A surface that places lysines and serines beside methionines and glutamates asks a binder to satisfy charges and hydrogen bonds while also covering nonpolar side chains. This was the problem posed to a nanobody by methionyl-tRNA formyltransferase from Bacillota, whose sequence here may represent a single domain. All structures were computed, and every effect on binding was predicted from them rather than measured.

Target sequence: MNIEIEPLFTERVDFDTFSKSDLRAVKIVNCEEVPKSSKLLKFTLDDGTNDERIILSGIKEFYRPEELIGKNVIAILNLPPRNMMGMESNGMLLSFECKVDGKEIVKLSFIDDGVIPGSKLY

Starting nanobody: QVQLVESGGGLVQAGGSLRLSCAASGFTISSADTRWYRQAPGKEREWVAAILSTDGGTYYADSVKGRFTISRDNAKNTVYLQMNSLKPEDTAVYYCNVDILVRFGQLEEYWGQGTQVTVSA

Residues were numbered sequentially along each chain, without an antibody numbering scheme. Initially, CDR1, CDR2 and framework W47 of the binder met the target's K36–K39 loop, while CDR3 reached target K39, L40, G58, R82 and E97. All mutations were in the binder, and each mutant was made from and compared with the reference, the best design to that point.

Swapping in I to L at position 100 and G to R at position 105, both in CDR3, was predicted to give a stronger binder. Position 100 made no persistent contact in either form. R105 kept the glycine's backbone hydrogen bond to target G58, lay against G58, I59 and F62, and formed salt bridges with target E61 and E104. These additions plausibly explained the gain, although neither mutation was tested alone. This mutant became the reference.

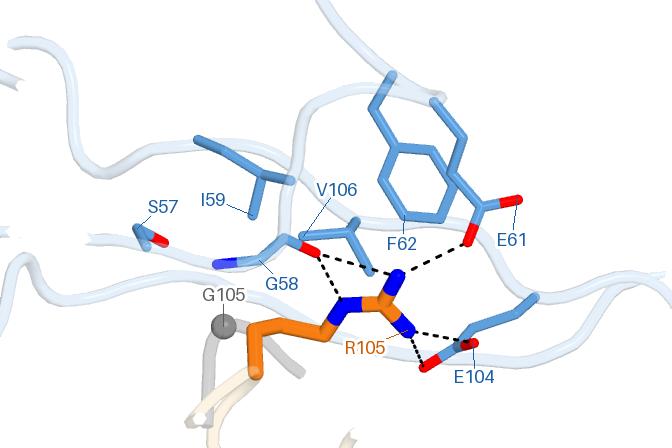
G to R at position 105 near target G58, I59, E61, F62 and E104, with the old side chain gray, the new one orange and target residues blue. Throughout, dashed lines are the polar contacts of just the one model drawn; some don't hold up in repeat predictions, and the text doesn't count them.

Against the reference, L to V at position 107 in CDR3 was predicted to leave binding about unchanged. Valine still touched target K39 and L40 but lost the contact with M84 and the backbone hydrogen bond to R82. Binder E109 gained contact with target M85, perhaps compensating. L107 was retained.

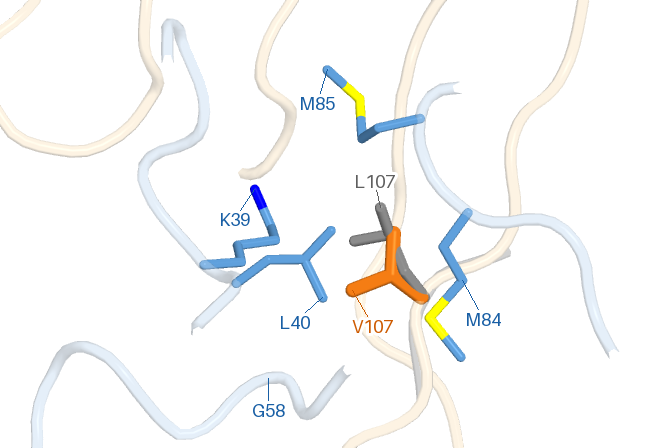
L to V at position 107, with target K39, L40, M84 and M85.

V to N at position 102 in CDR3 was evaluated, and the prediction was favorable. Valine had no lasting target contact and asparagine only grazed target R82, so the contacts did not explain the gain. The mutation was carried forward.

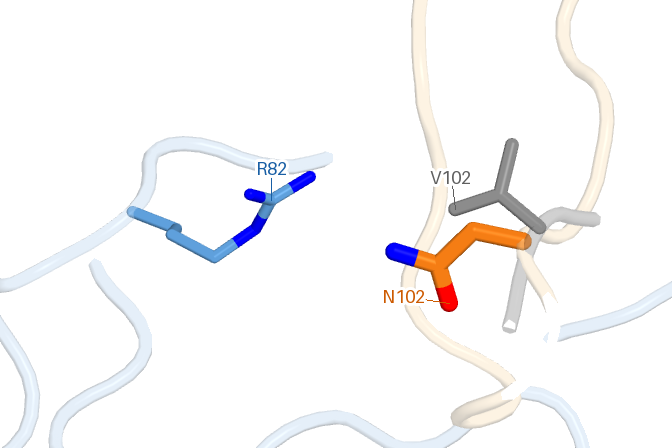
V to N at position 102, with target R82.

The mutant with N to Q at position 102 and R to G at position 105 was predicted to associate far less readily. Q102 made no stable contact, and G105 kept only its backbone hydrogen bond to target G58. Binder L101 and Q106 also lost contact with target K39 and M84, respectively. Removing the side chain at 105 was a likely contributor, though not isolated, and the reference stood.

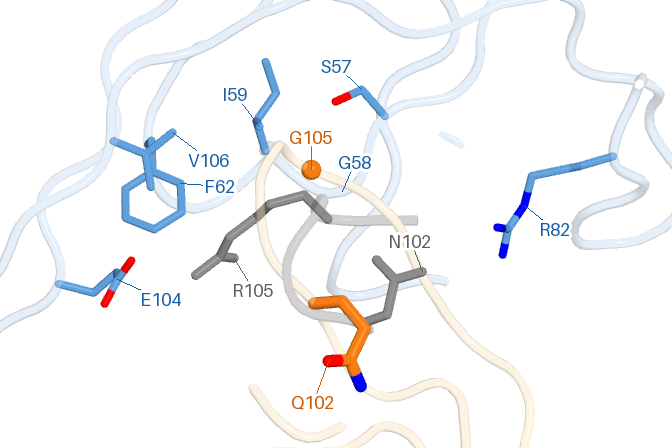
R to G at position 105 and N to Q at position 102, with target G58, I59, F62, R82 and E104.

D to N at position 33 in CDR1 probably impaired binding severely, according to the model. Aspartate had rested against target S38 and hydrogen-bonded to its side chain and backbone, whereas asparagine kept only the side-chain bond. With size nearly conserved, this suggested that the lysine-flanked serine called for a charged hydrogen-bond acceptor. D33 was kept.

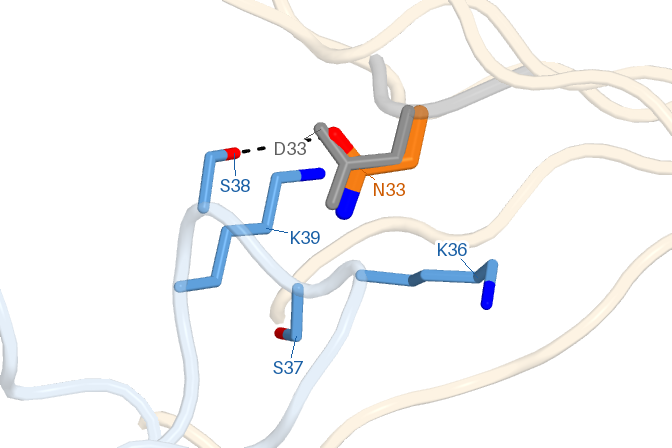
D to N at position 33, with target K36, S37, S38 and K39.

With Y to L at position 59 in CDR2 and L to I at position 101 in CDR3, predicted association seemed to deteriorate. Each new residue kept its predecessor's partners, target K36 for position 59 and K39 and G58 for position 101. However, binder L52 lost target K36, and R105 lost target E61 and F62, suggesting a subtle shift in fit. Neither mutation was adopted.

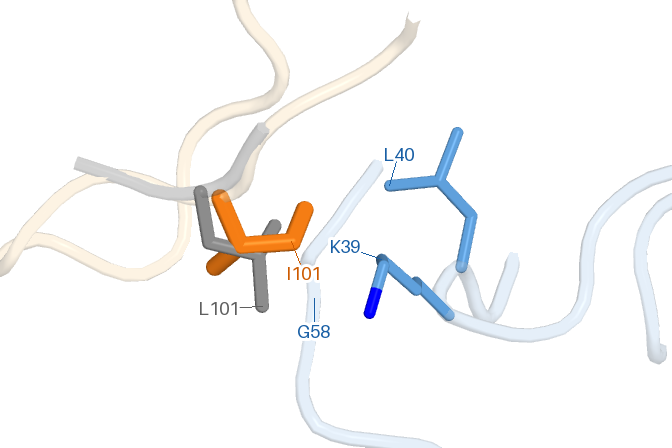
L to I at position 101, with target K39, L40 and G58.

Introducing L to R at position 52 in CDR2 and D to E at position 99 in CDR3 was expected to give a much weaker binder. Leucine had lain against target K36; arginine instead met S38 and approached the like charge of K60, while binder Y59 also lost K36. Position 99 barely reached the target in either form. Repulsion may have contributed, and the pair was discarded.

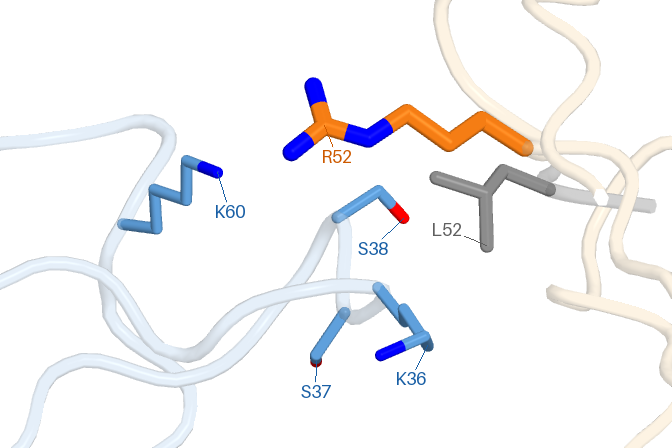
L to R at position 52, with target K36, S37, S38 and K60.

Relative to the reference, S to I at position 31 in CDR1 and T to V at position 54 in CDR2 were predicted to make a better binder. I31 preserved the backbone hydrogen bond to target K39. V54 settled against target S38, which threonine had only brushed, and bonded to it through the backbone, as did binder S53. Binder D33 gained a salt bridge, and D99 a backbone hydrogen bond, with target K39. The pair apparently seated the target loop more closely, and this mutant became the reference.

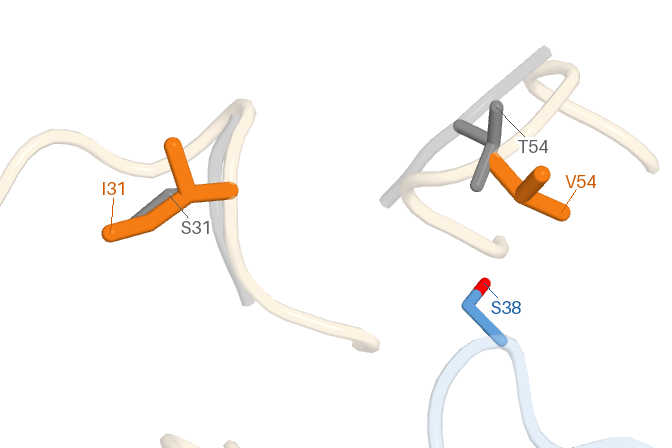
T to V at position 54 and S to I at position 31, with target S38.

For D to N at position 33 with F to L at position 104 in CDR3, the computed verdict was strongly unfavorable. Leucine preserved the contact with target M92, but N33 lost the K39 salt bridge and the bond to the S38 backbone. Binder S53 and V54 also lost their backbone bonds to S38. This agreed with the effect of N33 alone, and the reference was unchanged.

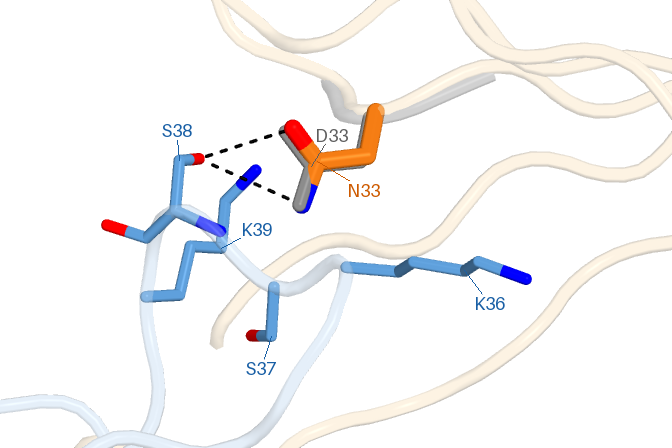
D to N at position 33, with target K36, S37, S38 and K39.

The mutant carrying R to N at position 105 was predicted to associate about as readily as the reference. Asparagine kept the backbone-to-backbone bond with target G58 and the packing against G58 and I59, but gave up target F62, V106 and the salt bridges to E61 and E104. Those salt bridges thus appeared dispensable, and covering G58 and I59, which glycine had not done, perhaps mattered more. R105 remained.

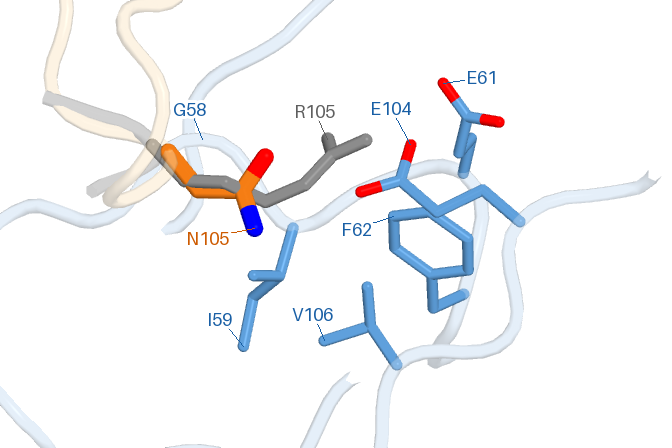
R to N at position 105, with target G58, I59, E61, F62, E104 and V106.

In the model, L to A at position 101 with N to Y at position 102 probably weakened binding greatly. Alanine lost leucine's packing against target K39 and G58, and tyrosine found no steady partner. Binder D33 and D99 both lost their salt bridges to K39, suggesting that leucine had helped to position this lysine. The mutant was set aside.

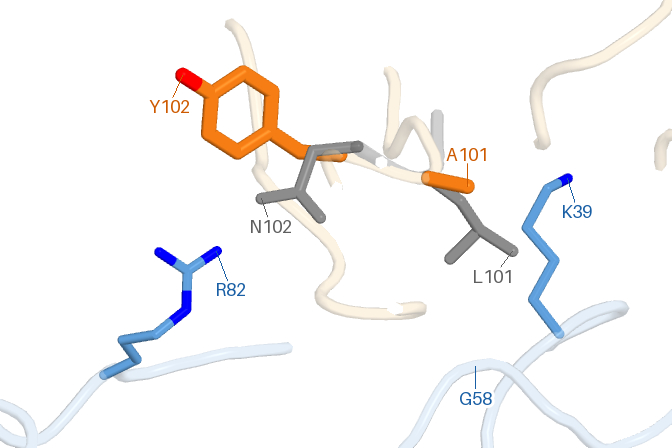
L to A at position 101 and N to Y at position 102, with target K39, G58 and R82.

With D to Y at position 33 and L to F at position 52, predicted association seemed to decline sharply. The complex could not be modeled reliably, so no new contacts could be assigned. Tyrosine removed the carboxylate that had engaged target S38 and K39, and the added rings may have crowded the loop. Neither mutation was kept.

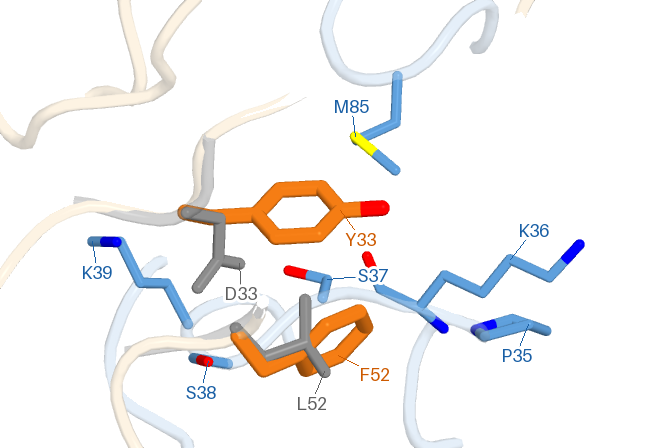
D to Y at position 33 and L to F at position 52, laid onto the earlier design's pose, with target K36, S37, S38 and K39.

Substituting A to R at position 32 in CDR1 and L to Q at position 101 was predicted to leave a far weaker binder. Arginine, like alanine, only skimmed target K39, while glutamine lost the packing against K39 and G58. Binder I31, D33 and D99 each lost a polar interaction with K39. Either the added positive charge or the missing leucine could have been responsible, and the reference stood.

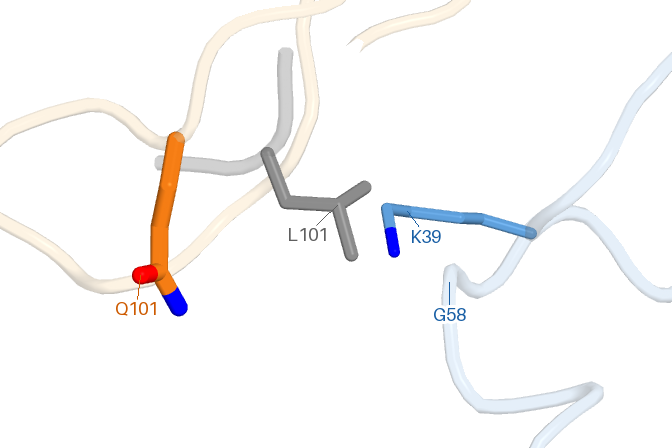
L to Q at position 101, with target K39 and G58.

Compared with the reference, Q to K at position 106 in CDR3 was predicted to give a much poorer binder. Lysine kept glutamine's contacts with target M84 and M92 and added a hydrogen bond to the G91 backbone, but pressed its charge against target R82. Repulsion probably outweighed the new bond, and Q106 was retained.

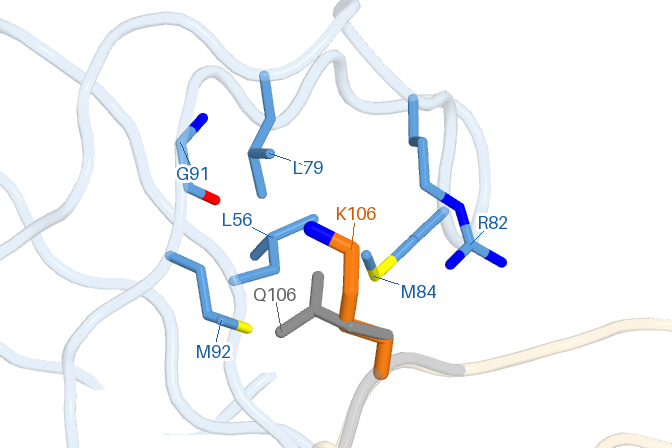
Q to K at position 106, with target R82, M84, G91 and M92.

I to M at position 31 and L to F at position 101 were assessed together, and the prediction was unfavorable. Phenylalanine added target L40 to the K39 and G58 contacts, but M31 lost the backbone bond to K39, and binder D33 and D99 lost their salt bridges to it. The extra packing apparently did not offset these losses, and the pair was not adopted.

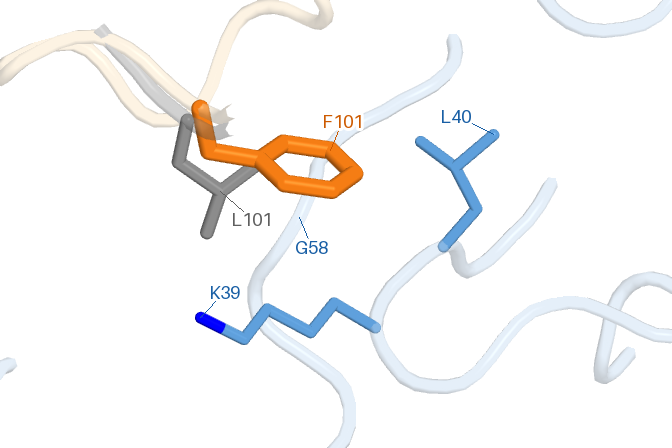
L to F at position 101, with target K39, L40 and G58.

The mutant with S to D at position 53 in CDR2 and Y to G at position 59 was predicted to associate less readily. D53 formed a salt bridge to target K39 while binder D33 lost its own, so the lysine may simply have changed partners. Glycine left the target K36 contact vacant, and positions 53 and 54 lost their backbone bonds to S38. The reference was kept.

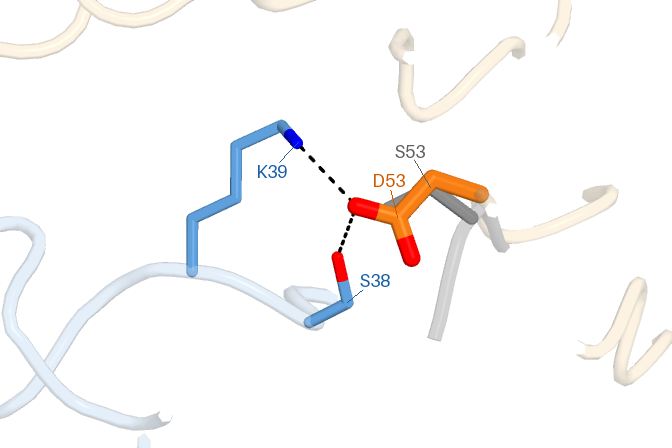
S to D at position 53, with target S38 and K39.

L to F at position 52 probably reduced binding, as modeled. The ring extended leucine's contact with target K36 to S37 and S38, but binder S53 and V54 lost their backbone bonds to S38. The bulkier side chain may have displaced the neighboring CDR2 backbone, and L52 was retained.

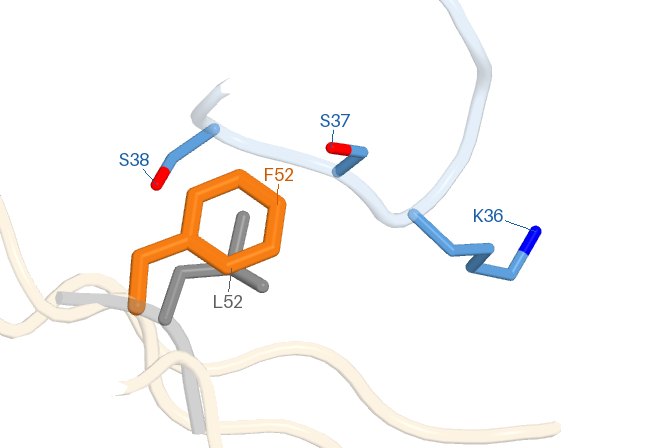
L to F at position 52, with target K36, S37 and S38.

With A to H at position 32 and Y to R at position 59, computed association seemed to worsen greatly. Histidine pressed against target K39, which lost its salt bridges to binder D33 and D99. Arginine gave up tyrosine's packing against target K36 and merely grazed P35. Both changes plausibly disturbed the hold on the basic loop, and neither was kept.

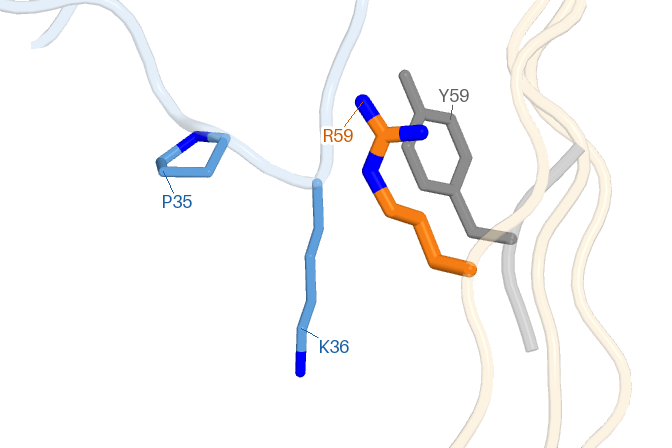
Y to R at position 59, with target P35 and K36.

The best design combined S to I at position 31, T to V at 54, I to L at 100, V to N at 102 and G to R at 105. It was predicted to bind far better than the starting nanobody, with a confidently modeled interface.

Final nanobody: QVQLVESGGGLVQAGGSLRLSCAASGFTISIADTRWYRQAPGKEREWVAAILSVDGGTYYADSVKGRFTISRDNAKNTVYLQMNSLKPEDTAVYYCNVDLLNRFRQLEEYWGQGTQVTVSA

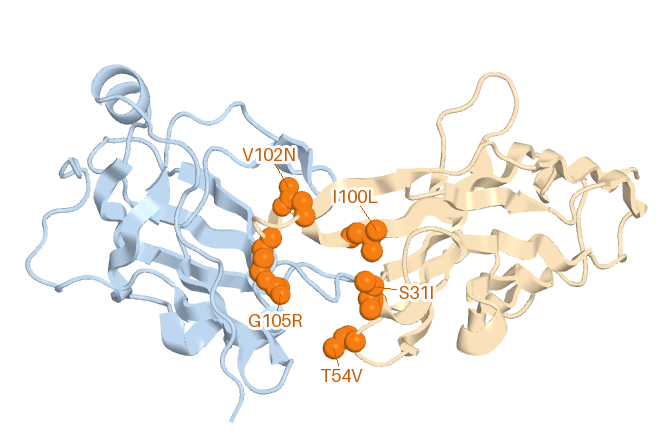
The whole final complex, with the target pale blue, the binder pale orange and side chains that differ from the start as orange spheres.

Overall, the predictions favored a precise hold on the target's K36–K39 loop. This meant aspartate at binder position 33 for target S38 and K39, supported by D99 and by the backbones of I31, S53 and V54. Leucine was preferred to phenylalanine at 52. Y59 against target K36 and L101 against K39 and G58 also appeared worth keeping, although they were only ever changed alongside other residues. In CDR3, the predictions favored asparagine over valine at 102, arginine or asparagine at 105 to cover target G58 and I59, neutral glutamine at 106 beside M84 and M92, and leucine or valine at 107. They disfavored neutralizing D33, placing positive charge near target R82 and possibly the lysines, and adding bulk that gained packing at the expense of polar bonds to S38 and K39.